Target, the nucleoid-associated protein DWQ43_07360 from Acidobacteriota (possibly one domain of it): MKMPGGFDLNSMMQQAKEMQEQMGREMKEMKVEASAGGGAVAVKMRGDFEVLELVISPDLVKDGDTEMIQDLTVAALNEARRKVEESLKGKLGGMLPPGMGF

Starting binder, a nanobody (VHH): EVQLVESGGGVVQPGGSLRLSCVASRIDFDTNLMAWYRQTPGNQRDWLATIRYDGRALYADSVKGRFTVSRDNAKNTVYLQMNSLRPEDTALYYCRDLDSGYWGQGTLVTVSS

A model of the two together, with the target as the first chain:
Amino acid sequence: MKMPGGFDLNSMMQQAKEMQEQMGREMKEMKVEASAGGGAVAVKMRGDFEVLELVISPDLVKDGDTEMIQDLTVAALNEARRKVEESLKGKLGGMLPPGMGF
Amino acid sequence: EVQLVESGGGVVQPGGSLRLSCVASRIDFDTNLMAWYRQTPGNQRDWLATIRYDGRALYADSVKGRFTVSRDNAKNTVYLQMNSLRPEDTALYYCRDLDSGYWGQGTLVTVSS
């Protein structure tokens, strides 16, 4: 569909589809690492928020403090989520027309 | 929004002591984890200690036995008592709320004769 002045709605729809496909690929290729307690709990997370790895140090387990283990795990997971969000915010902002994104 | 304000930094001789404070606002201080970090120019921030809301703490090996983290939940404040300070402890010291991920602005500690 073409509009007066050379504007092409079909071309814009194709560009939107390609942008959506590019975003999906970038999310699956993005990986972040986060930790809490100086590495006592470490996490890897993919850009679509899939948790890829969780490592709890043997020293932390040996202490037997289940509540500390749980709290550090939550902290590490949330830090990984924030890192993914910051990375996506940058990529999404670069894919939007000026003045339409954050 | 979360605000964290560190204070208590200064110049001290080797072997001396300082106590840092971090006052938090708009944080659920009764349920969070707080942590201390330090940073030298050109390097990433190094973790020093983490403290739970009930006072249980973990320490980096580099400061174990010299630094003690504590907290006063009624004052929304976490402390770092630093003893037996060494020139390599010279750094900008930050507190952090691990639940929100927010950082303070930092307070400078200089250990020099």
């Amino acid at each position: 569909m073409k509009m007066p002045g050379g504007f092409d709605l079909n071309s814009m729809m194709q560009q939107a589809k390609e942008m959506q496909e590019q975003m999906g690929r970038e999310m699956k290729e993005m990986k972040v690492e986060a930790s809490a307690g100086g590495g006592a709990v470490a996490v890897k997370m993919r850009g679509d928020f899939e948790v890829l790895e969780l490592v709890i140090s043997p020293d932390l387990v040996k202490d037997g403090d289940t509540e500390m283990i749980q709290d550090l795990t939550v902290a590490a997971l949330n830090e990984a989520r924030r890192k993914v969000e910051e990375s996506l915010k940058g990529k999404l902002g670069g894919m939007l027309p000026p003045g339409m994104g954050f | 929004e979360v605000q964290l304000v560190e204070s208590g930094g200064g110049v001290v001789q080797p072997g001396g002591s300082l106590r840092l404070s971090c006052v938090a606002s708009r944080i659920d201080f009764d349920t969070n984890l707080m942590a201390w970090y330090r940073q030298t120019p050109g390097n990433q921030r190094d973790w020093l200690a983490t403290i739970r809301y009930d006072g249980r703490a973990l320490y980096a090996d580099s400061v174990k036995g010299r630094f003690t983290v504590s907290r006063d939940n009624a004052k929304n404040t976490v402390y770092l008592q630093m003893n037996s300070l060494r020139p390599e402890d010279t750094a900008l010291y930050y507190c952090r709320d691990l639940d929100s991920g927010y950082w303070g602005q930092g307070t400078l500690v200089t250990v020099s004769s």

The site is largely helical, with target D65, E67, D71 and E79 supplying negative charge, M68 and L72 a hydrophobic patch, and R82 a positive charge. The binder meets it with all three CDRs, while framework W47 rests on target loop residues G37 and G38. Numbering is sequential along each chain, with no antibody scheme, and every mutation is in the binder.

All structures and binding outcomes here are computed predictions, not measurements.

The starting binder is the current lead. Its L33 lies against target D71 and L72, R52 and R56 pair with target acids, and G101 grazes target R82. What follows from L to F at position 33, R to D at 52, R to L at 56 and G to L at 101?

Result: The design ranks far lower, with no reliable pose. Putting an acid in place of R52, beside target E67 and D71, may cause repulsion, but no mutation is isolated.

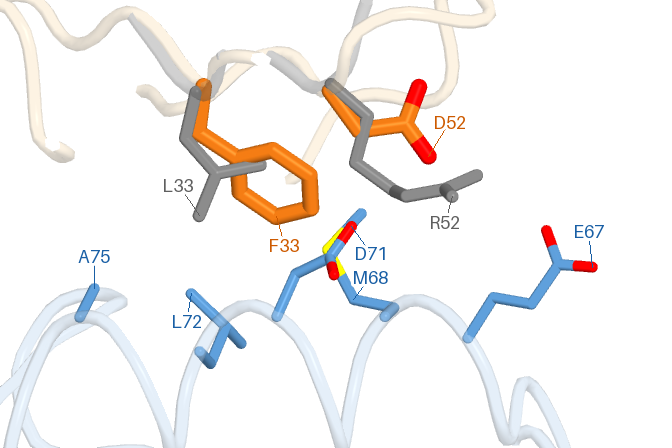
L to F at position 33 and R to D at 52, overlaid on the earlier pose near target E67, M68, D71 and L72, with old side chains gray, new ones orange and target residues blue. Only one of the repeated predictions is pictured each time, with dashes for its possible hydrogen bonds; some don't hold up in repeat predictions, and the text doesn't count them.

Binder R96, in CDR3, forms a salt bridge with target E79 and sits near target R82. How does R to S at position 96 fare?

Result: Predicted binding is essentially unchanged, and the lead stays. S96 makes no lasting contact. Losing the bridge may be offset by relieving repulsion from target R82.

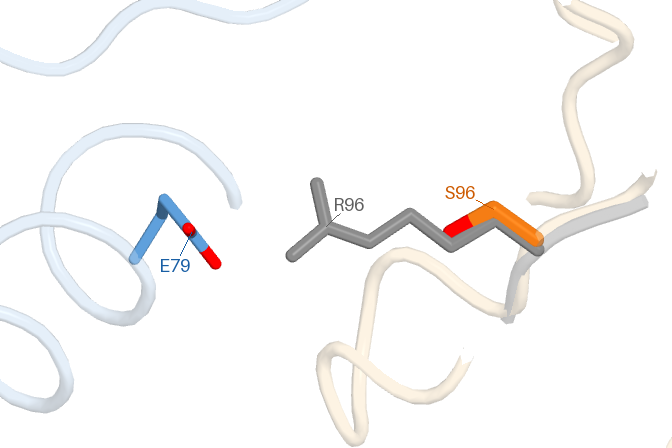
R to S at position 96, with target E79.

In the binder, Y53 brushes target D71, D54 is near target E67, L58 rests on target M68, and S100 has a backbone hydrogen bond with target R82. What about Y to H at position 53, D to I at 54, L to V at 58 and S to N at 100?

Result: Predicted binding is greatly reduced. No dependable pose emerges, so contacts cannot identify the cause.

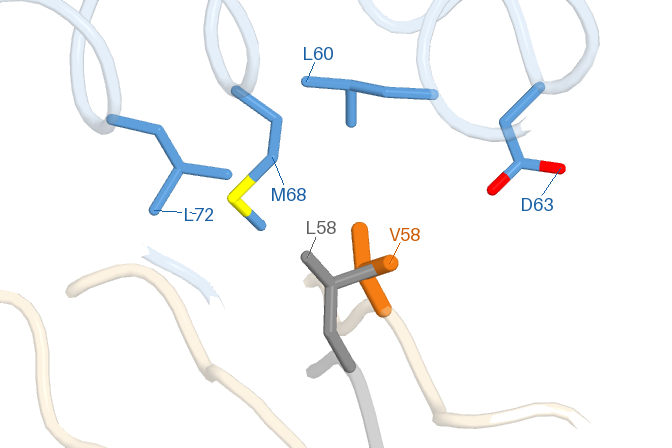
L to V at position 58, with target L60, D63, M68 and L72.

Binder R56, in CDR2, makes salt bridges with target D65 and E67. What does R to Y at position 56 do?

Result: This design ranks lower. Y56 lies on target M68 and hydrogen bonds to the backbone of target D63. Binder R52 gains a bridge to target D65 but loses target M68 and its bridge to D71. The lost charge and this rearrangement probably outweigh the new contacts.

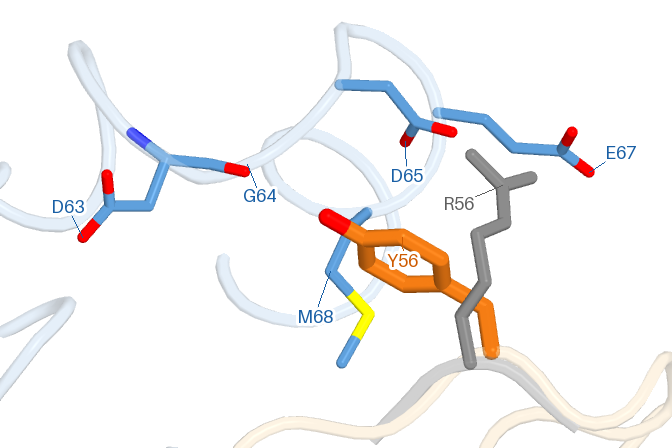
R to Y at position 56, with target D63, D65, E67 and M68.

Binder L58 contacts target M68, while S100 and G101 lie by target R82. What happens with L to Q at position 58, S to V at 100 and G to R at 101?

Result: It ranks far below the lead and has no trustworthy pose. A polar group by the methionine or a positive charge by the arginine could be responsible.

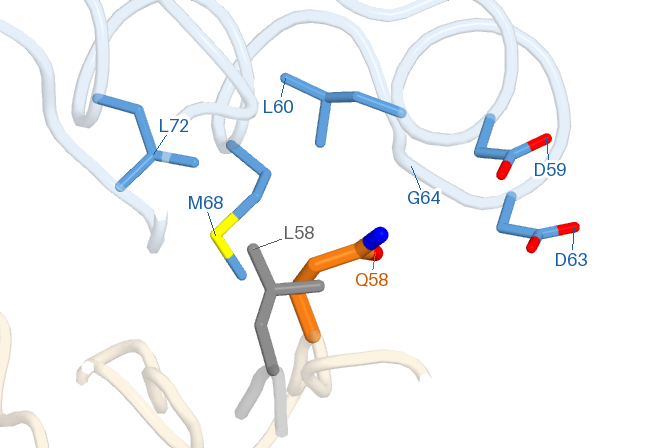
L to Q at position 58, with target L60, D63, M68 and L72.

Binder L33, in CDR1, sits against target D71 and L72. What is the effect of L to E at position 33?

Result: Predicted binding is sharply reduced, and the pose is uncertain. Glutamate likely suits neither the acidic neighbor nor the hydrophobic one.

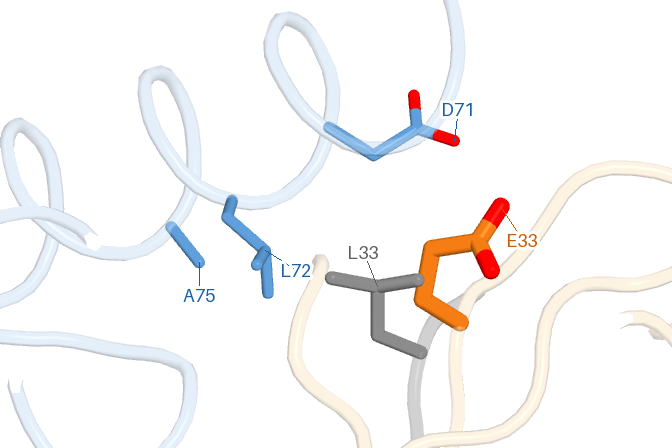
L to E at position 33, with target D71, L72 and A75.

Binder R52, in CDR2, lies along target E67 and M68 and forms salt bridges with E67 and D71. How does R to I at position 52 compare?

Result: The design ranks much lower, without a credible pose. Isoleucine can offer the target acids neither charge nor a hydrogen bond, a plausible cause.

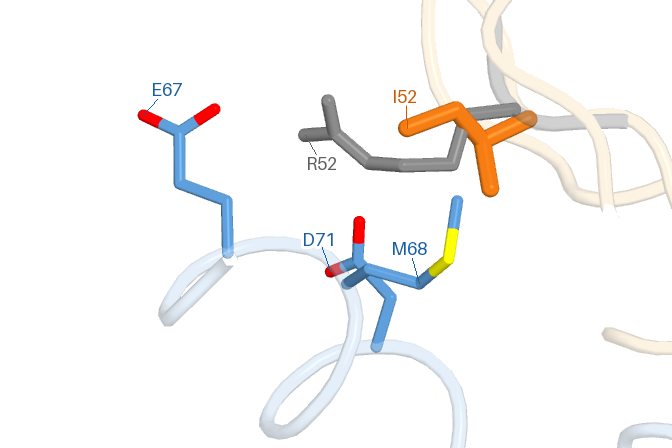
R to I at position 52, with target E67, M68 and D71.

Binder D30 has no regular contact, Y53 skims target D71, and D99 and S100 have backbone hydrogen bonds with target R82. What comes of D to S at position 30, Y to K at 53, D to N at 99 and S to D at 100?

Result: Predicted binding is improved, and this becomes the current lead. N99 and D100 keep the backbone bonds, while S30 and K53 make no consistent contact. Binder L33 loses target L72, and L98 loses its backbone bond with target R82. These contacts do not explain the gain, though a more positive binder may suit the acidic site.

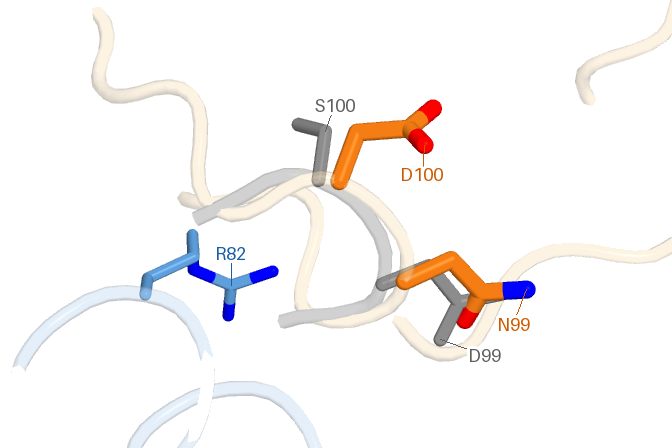
D to N at position 99 and S to D at 100, with target R82.

Binder L98, in CDR3, now only grazes target A75 and R82. What does L to K at position 98 bring?

Result: It ranks lower. K98 lightly touches target S35, A75 and R82, and binder L58 stops packing against target M68. A positive charge near the target arginine may be unfavorable.

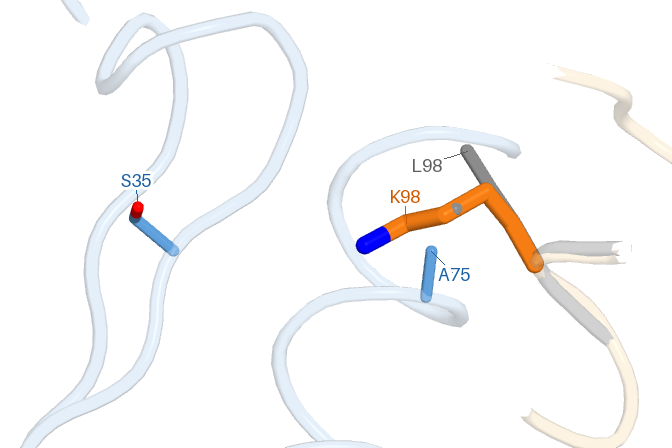
L to K at position 98, with target S35 and A75.

Binder R52 still contacts target M68 and pairs with target E67 and D71. What about R to N at position 52?

Result: Predicted binding is reduced. N52 keeps target M68 and hydrogen bonds to target D71, and binder L33 regains target L72. The short, neutral amide loses E67 and both salt bridges, which probably accounts for the decline.

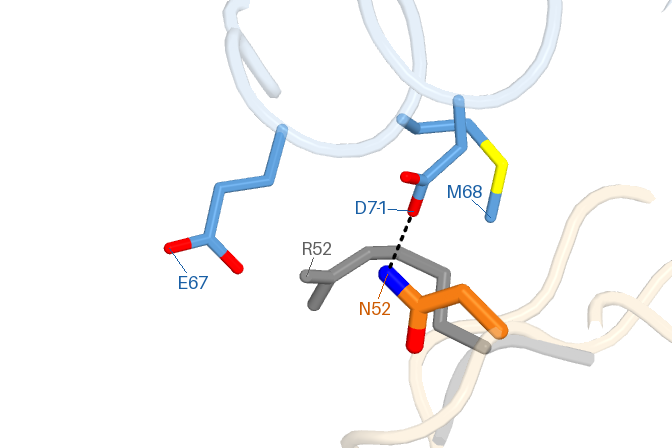
R to N at position 52, with target E67, M68 and D71.

Binder L98 remains in light contact with target A75 and R82. How does L to E at position 98 fare?

Result: The design ranks higher and becomes the current lead. E98 touches the same residues just as lightly, while binder L33 recovers target L72 and L58 loosens from target M68. The contrast with lysine suggests that negative charge suits the neighborhood of target R82, although no salt bridge appears.

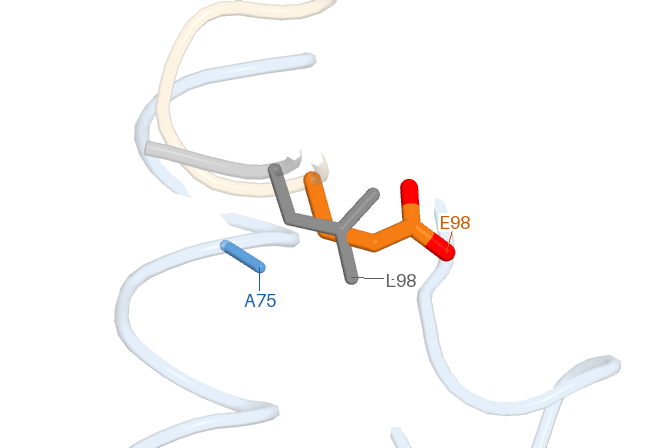
L to E at position 98, with target A75.

Binder T50 and L58 both brush target G37, M68 and L72, R52 bridges target E67 and D71, and R56 bridges target D65 and E67. What follows from T to F at position 50, R to Y at 52, R to E at 56 and L to F at 58?

Result: This combination ranks lower. F50 packs against target G37 and L72, and Y52, E56 and F58 against target M68. Y52 hydrogen bonds to target D71 and the nearby backbone, and binder K53 now bridges target E67 and D71. Even so, losing both arginines and adding an acid may cost more than these contacts return.

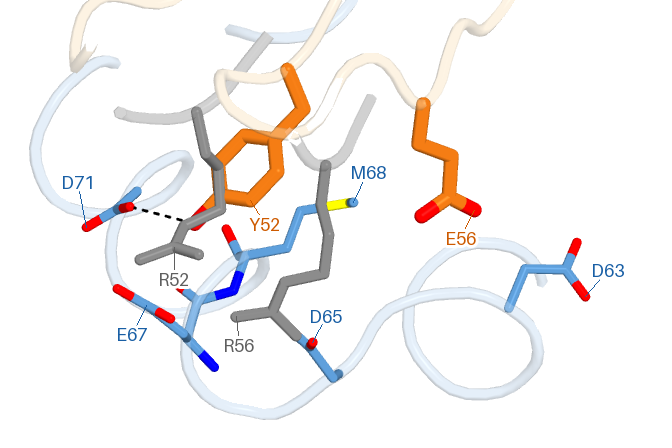
R to Y at position 52 and R to E at 56, with target D65, E67, M68 and D71.

Binder L33 and R52 cover target D71 and its neighbors, R96 pairs with target E79, and D100 now just grazes target R82. What happens with L to G at position 33, R to N at 52, R to W at 96 and D to Y at 100?

Result: Predicted binding is greatly reduced. G33 loses contact, N52 hydrogen bonds to target D71, W96 rests on target E79, and Y100 skims target R82. Asparagine at 52 was unfavorable alone, and removing the leucine side chain may compound that.

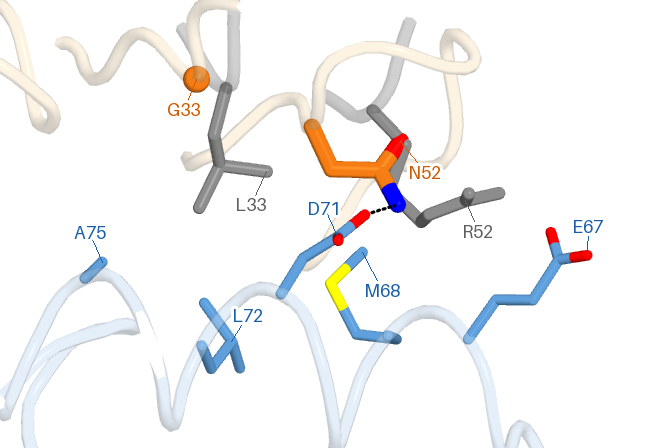
R to N at position 52 and L to G at 33, with target E67, M68, D71 and L72.

Binder R56 pairs with target D65 and E67, L58 loosely meets target M68, and G101 grazes target R82. What about R to K at position 56, L to Y at 58 and G to D at 101?

Result: It ranks below the lead. K56 touches target D65 without a salt bridge, and Y58 packs against target A40, L60 and M68. D101 bridges target R82 but also approaches the like charge of target E79. The mixed contacts single out no cause.

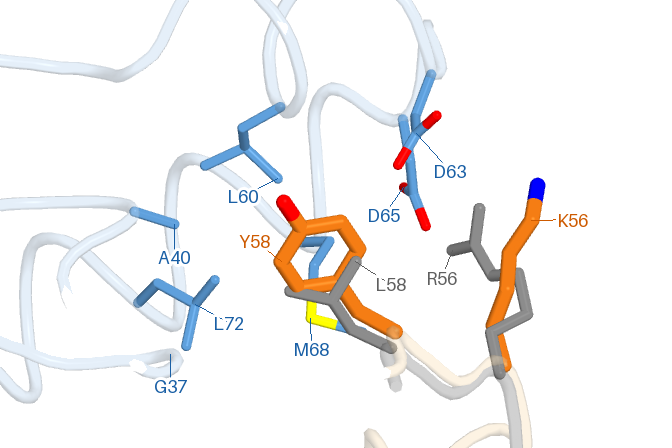
L to Y at position 58 and R to K at 56, with target A40, L60, D65 and M68.

Binder S30 has no lasting contact, R56 bridges target D65 and E67, and L58 and D100 brush target M68 and R82, respectively. How do S to G at position 30, R to K at 56, L to I at 58 and D to T at 100 compare?

Result: The design ranks about level, so the lead is kept. G30 stays clear, and K56 and T100 make only light contact. I58 settles on target M68, perhaps compensating for the lost salt bridges.

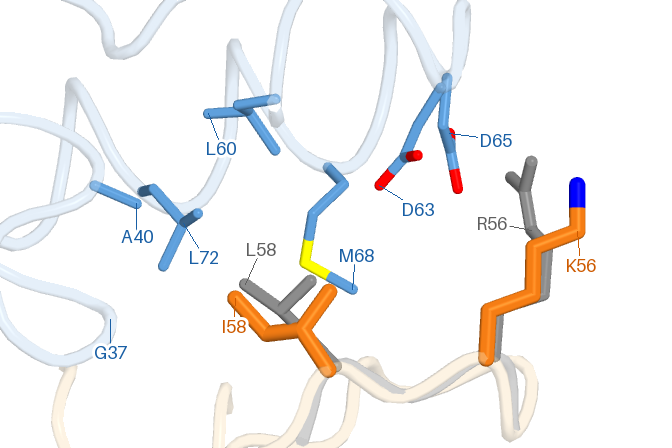
L to I at position 58 and R to K at 56, with target D65, M68 and L72.

Binder R52 spans target E67, M68 and D71, D54 sits near the like charge of target E67, and N99 has a backbone bond with target R82. What comes of R to H at position 52, D to I at 54 and N to T at 99?

Result: Predicted binding is improved, making this the current lead. H52 packs against the same three residues and hydrogen bonds to D71, while I54 and T99 touch the target lightly. Binder K53 gains a salt bridge to target E67 as R56 loses one, and T50 settles on target G37. Relieving repulsion at 54 while keeping a polar partner for D71 may help, but no single mutation can be credited.

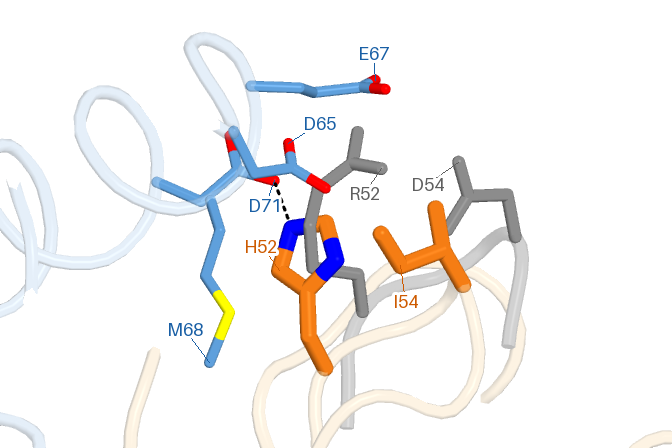
R to H at position 52 and D to I at 54, with target D65, E67, M68 and D71.

Binder R56 now bridges target D63, L58 rests on target G37 and M68, R96 pairs with target E79, and T99 brushes target A75 and R82. What follows from R to D at position 56, L to F at 58, R to A at 96 and T to D at 99?

Result: The design ranks far lower. D56 approaches the like charge of target D65, F58 shifts to target A40, A96 loses contact, and D99 makes a backbone bond with target R82. Charge reversal at 56 and weaker packing on target M68 are plausible causes.

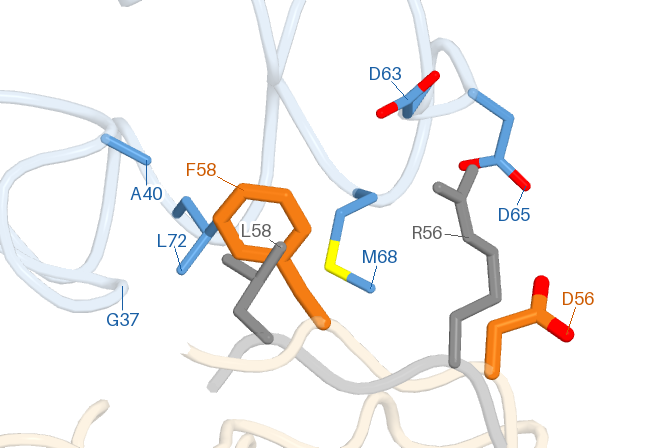
L to F at position 58 and R to D at 56, with target A40, D63, D65 and M68.

The best design overall carries S30, H52, K53, I54, E98, T99 and D100. It ranks far higher than the starting binder, and its predicted interface is confident.

Final sequence: EVQLVESGGGVVQPGGSLRLSCVASRIDFSTNLMAWYRQTPGNQRDWLATIHKIGRALYADSVKGRFTVSRDNAKNTVYLQMNSLRPEDTALYYCRDETDGYWGQGTLVTVSS

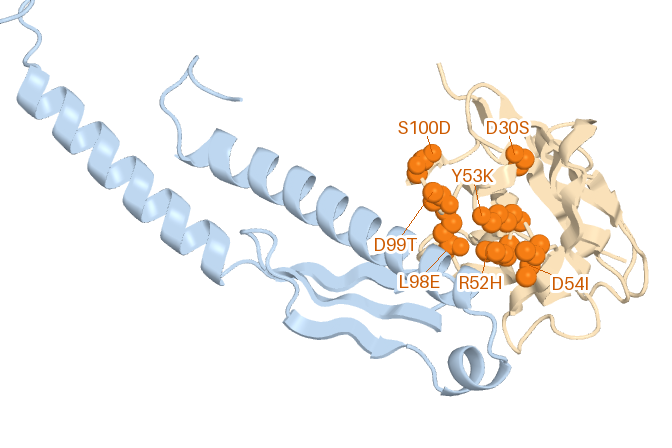
The whole final complex, with the target pale blue, the binder pale orange and side chains that differ from the start as orange spheres.

Against this target, the predictions favor hydrophobic contact around M68 and L72, with polar or positive groups facing the neighboring acids. Binder L33 covers target D71 and L72, and an aliphatic side chain at 58 covers target M68, with W47 and T50 against the target loop at G37. Binder position 52 does best with histidine or arginine, which span target E67, M68 and D71 and bond to D71. Binder K53 pairs with target E67 and D71, and R56 with target D63.

In CDR3, the predictions favor glutamate at 98, which finally rests on target A36 and hydrogen bonds to the backbone of target G37. Binder D100 contributes a backbone bond with target R82, and the salt bridge from R96 appears dispensable.

The single mutations argue against glutamate at binder position 33, isoleucine or asparagine at 52, tyrosine at 56 and lysine at 98. Acids at 52 or 56 and aromatic rings at 58 also appear only in lower-ranking designs, though always alongside other mutations.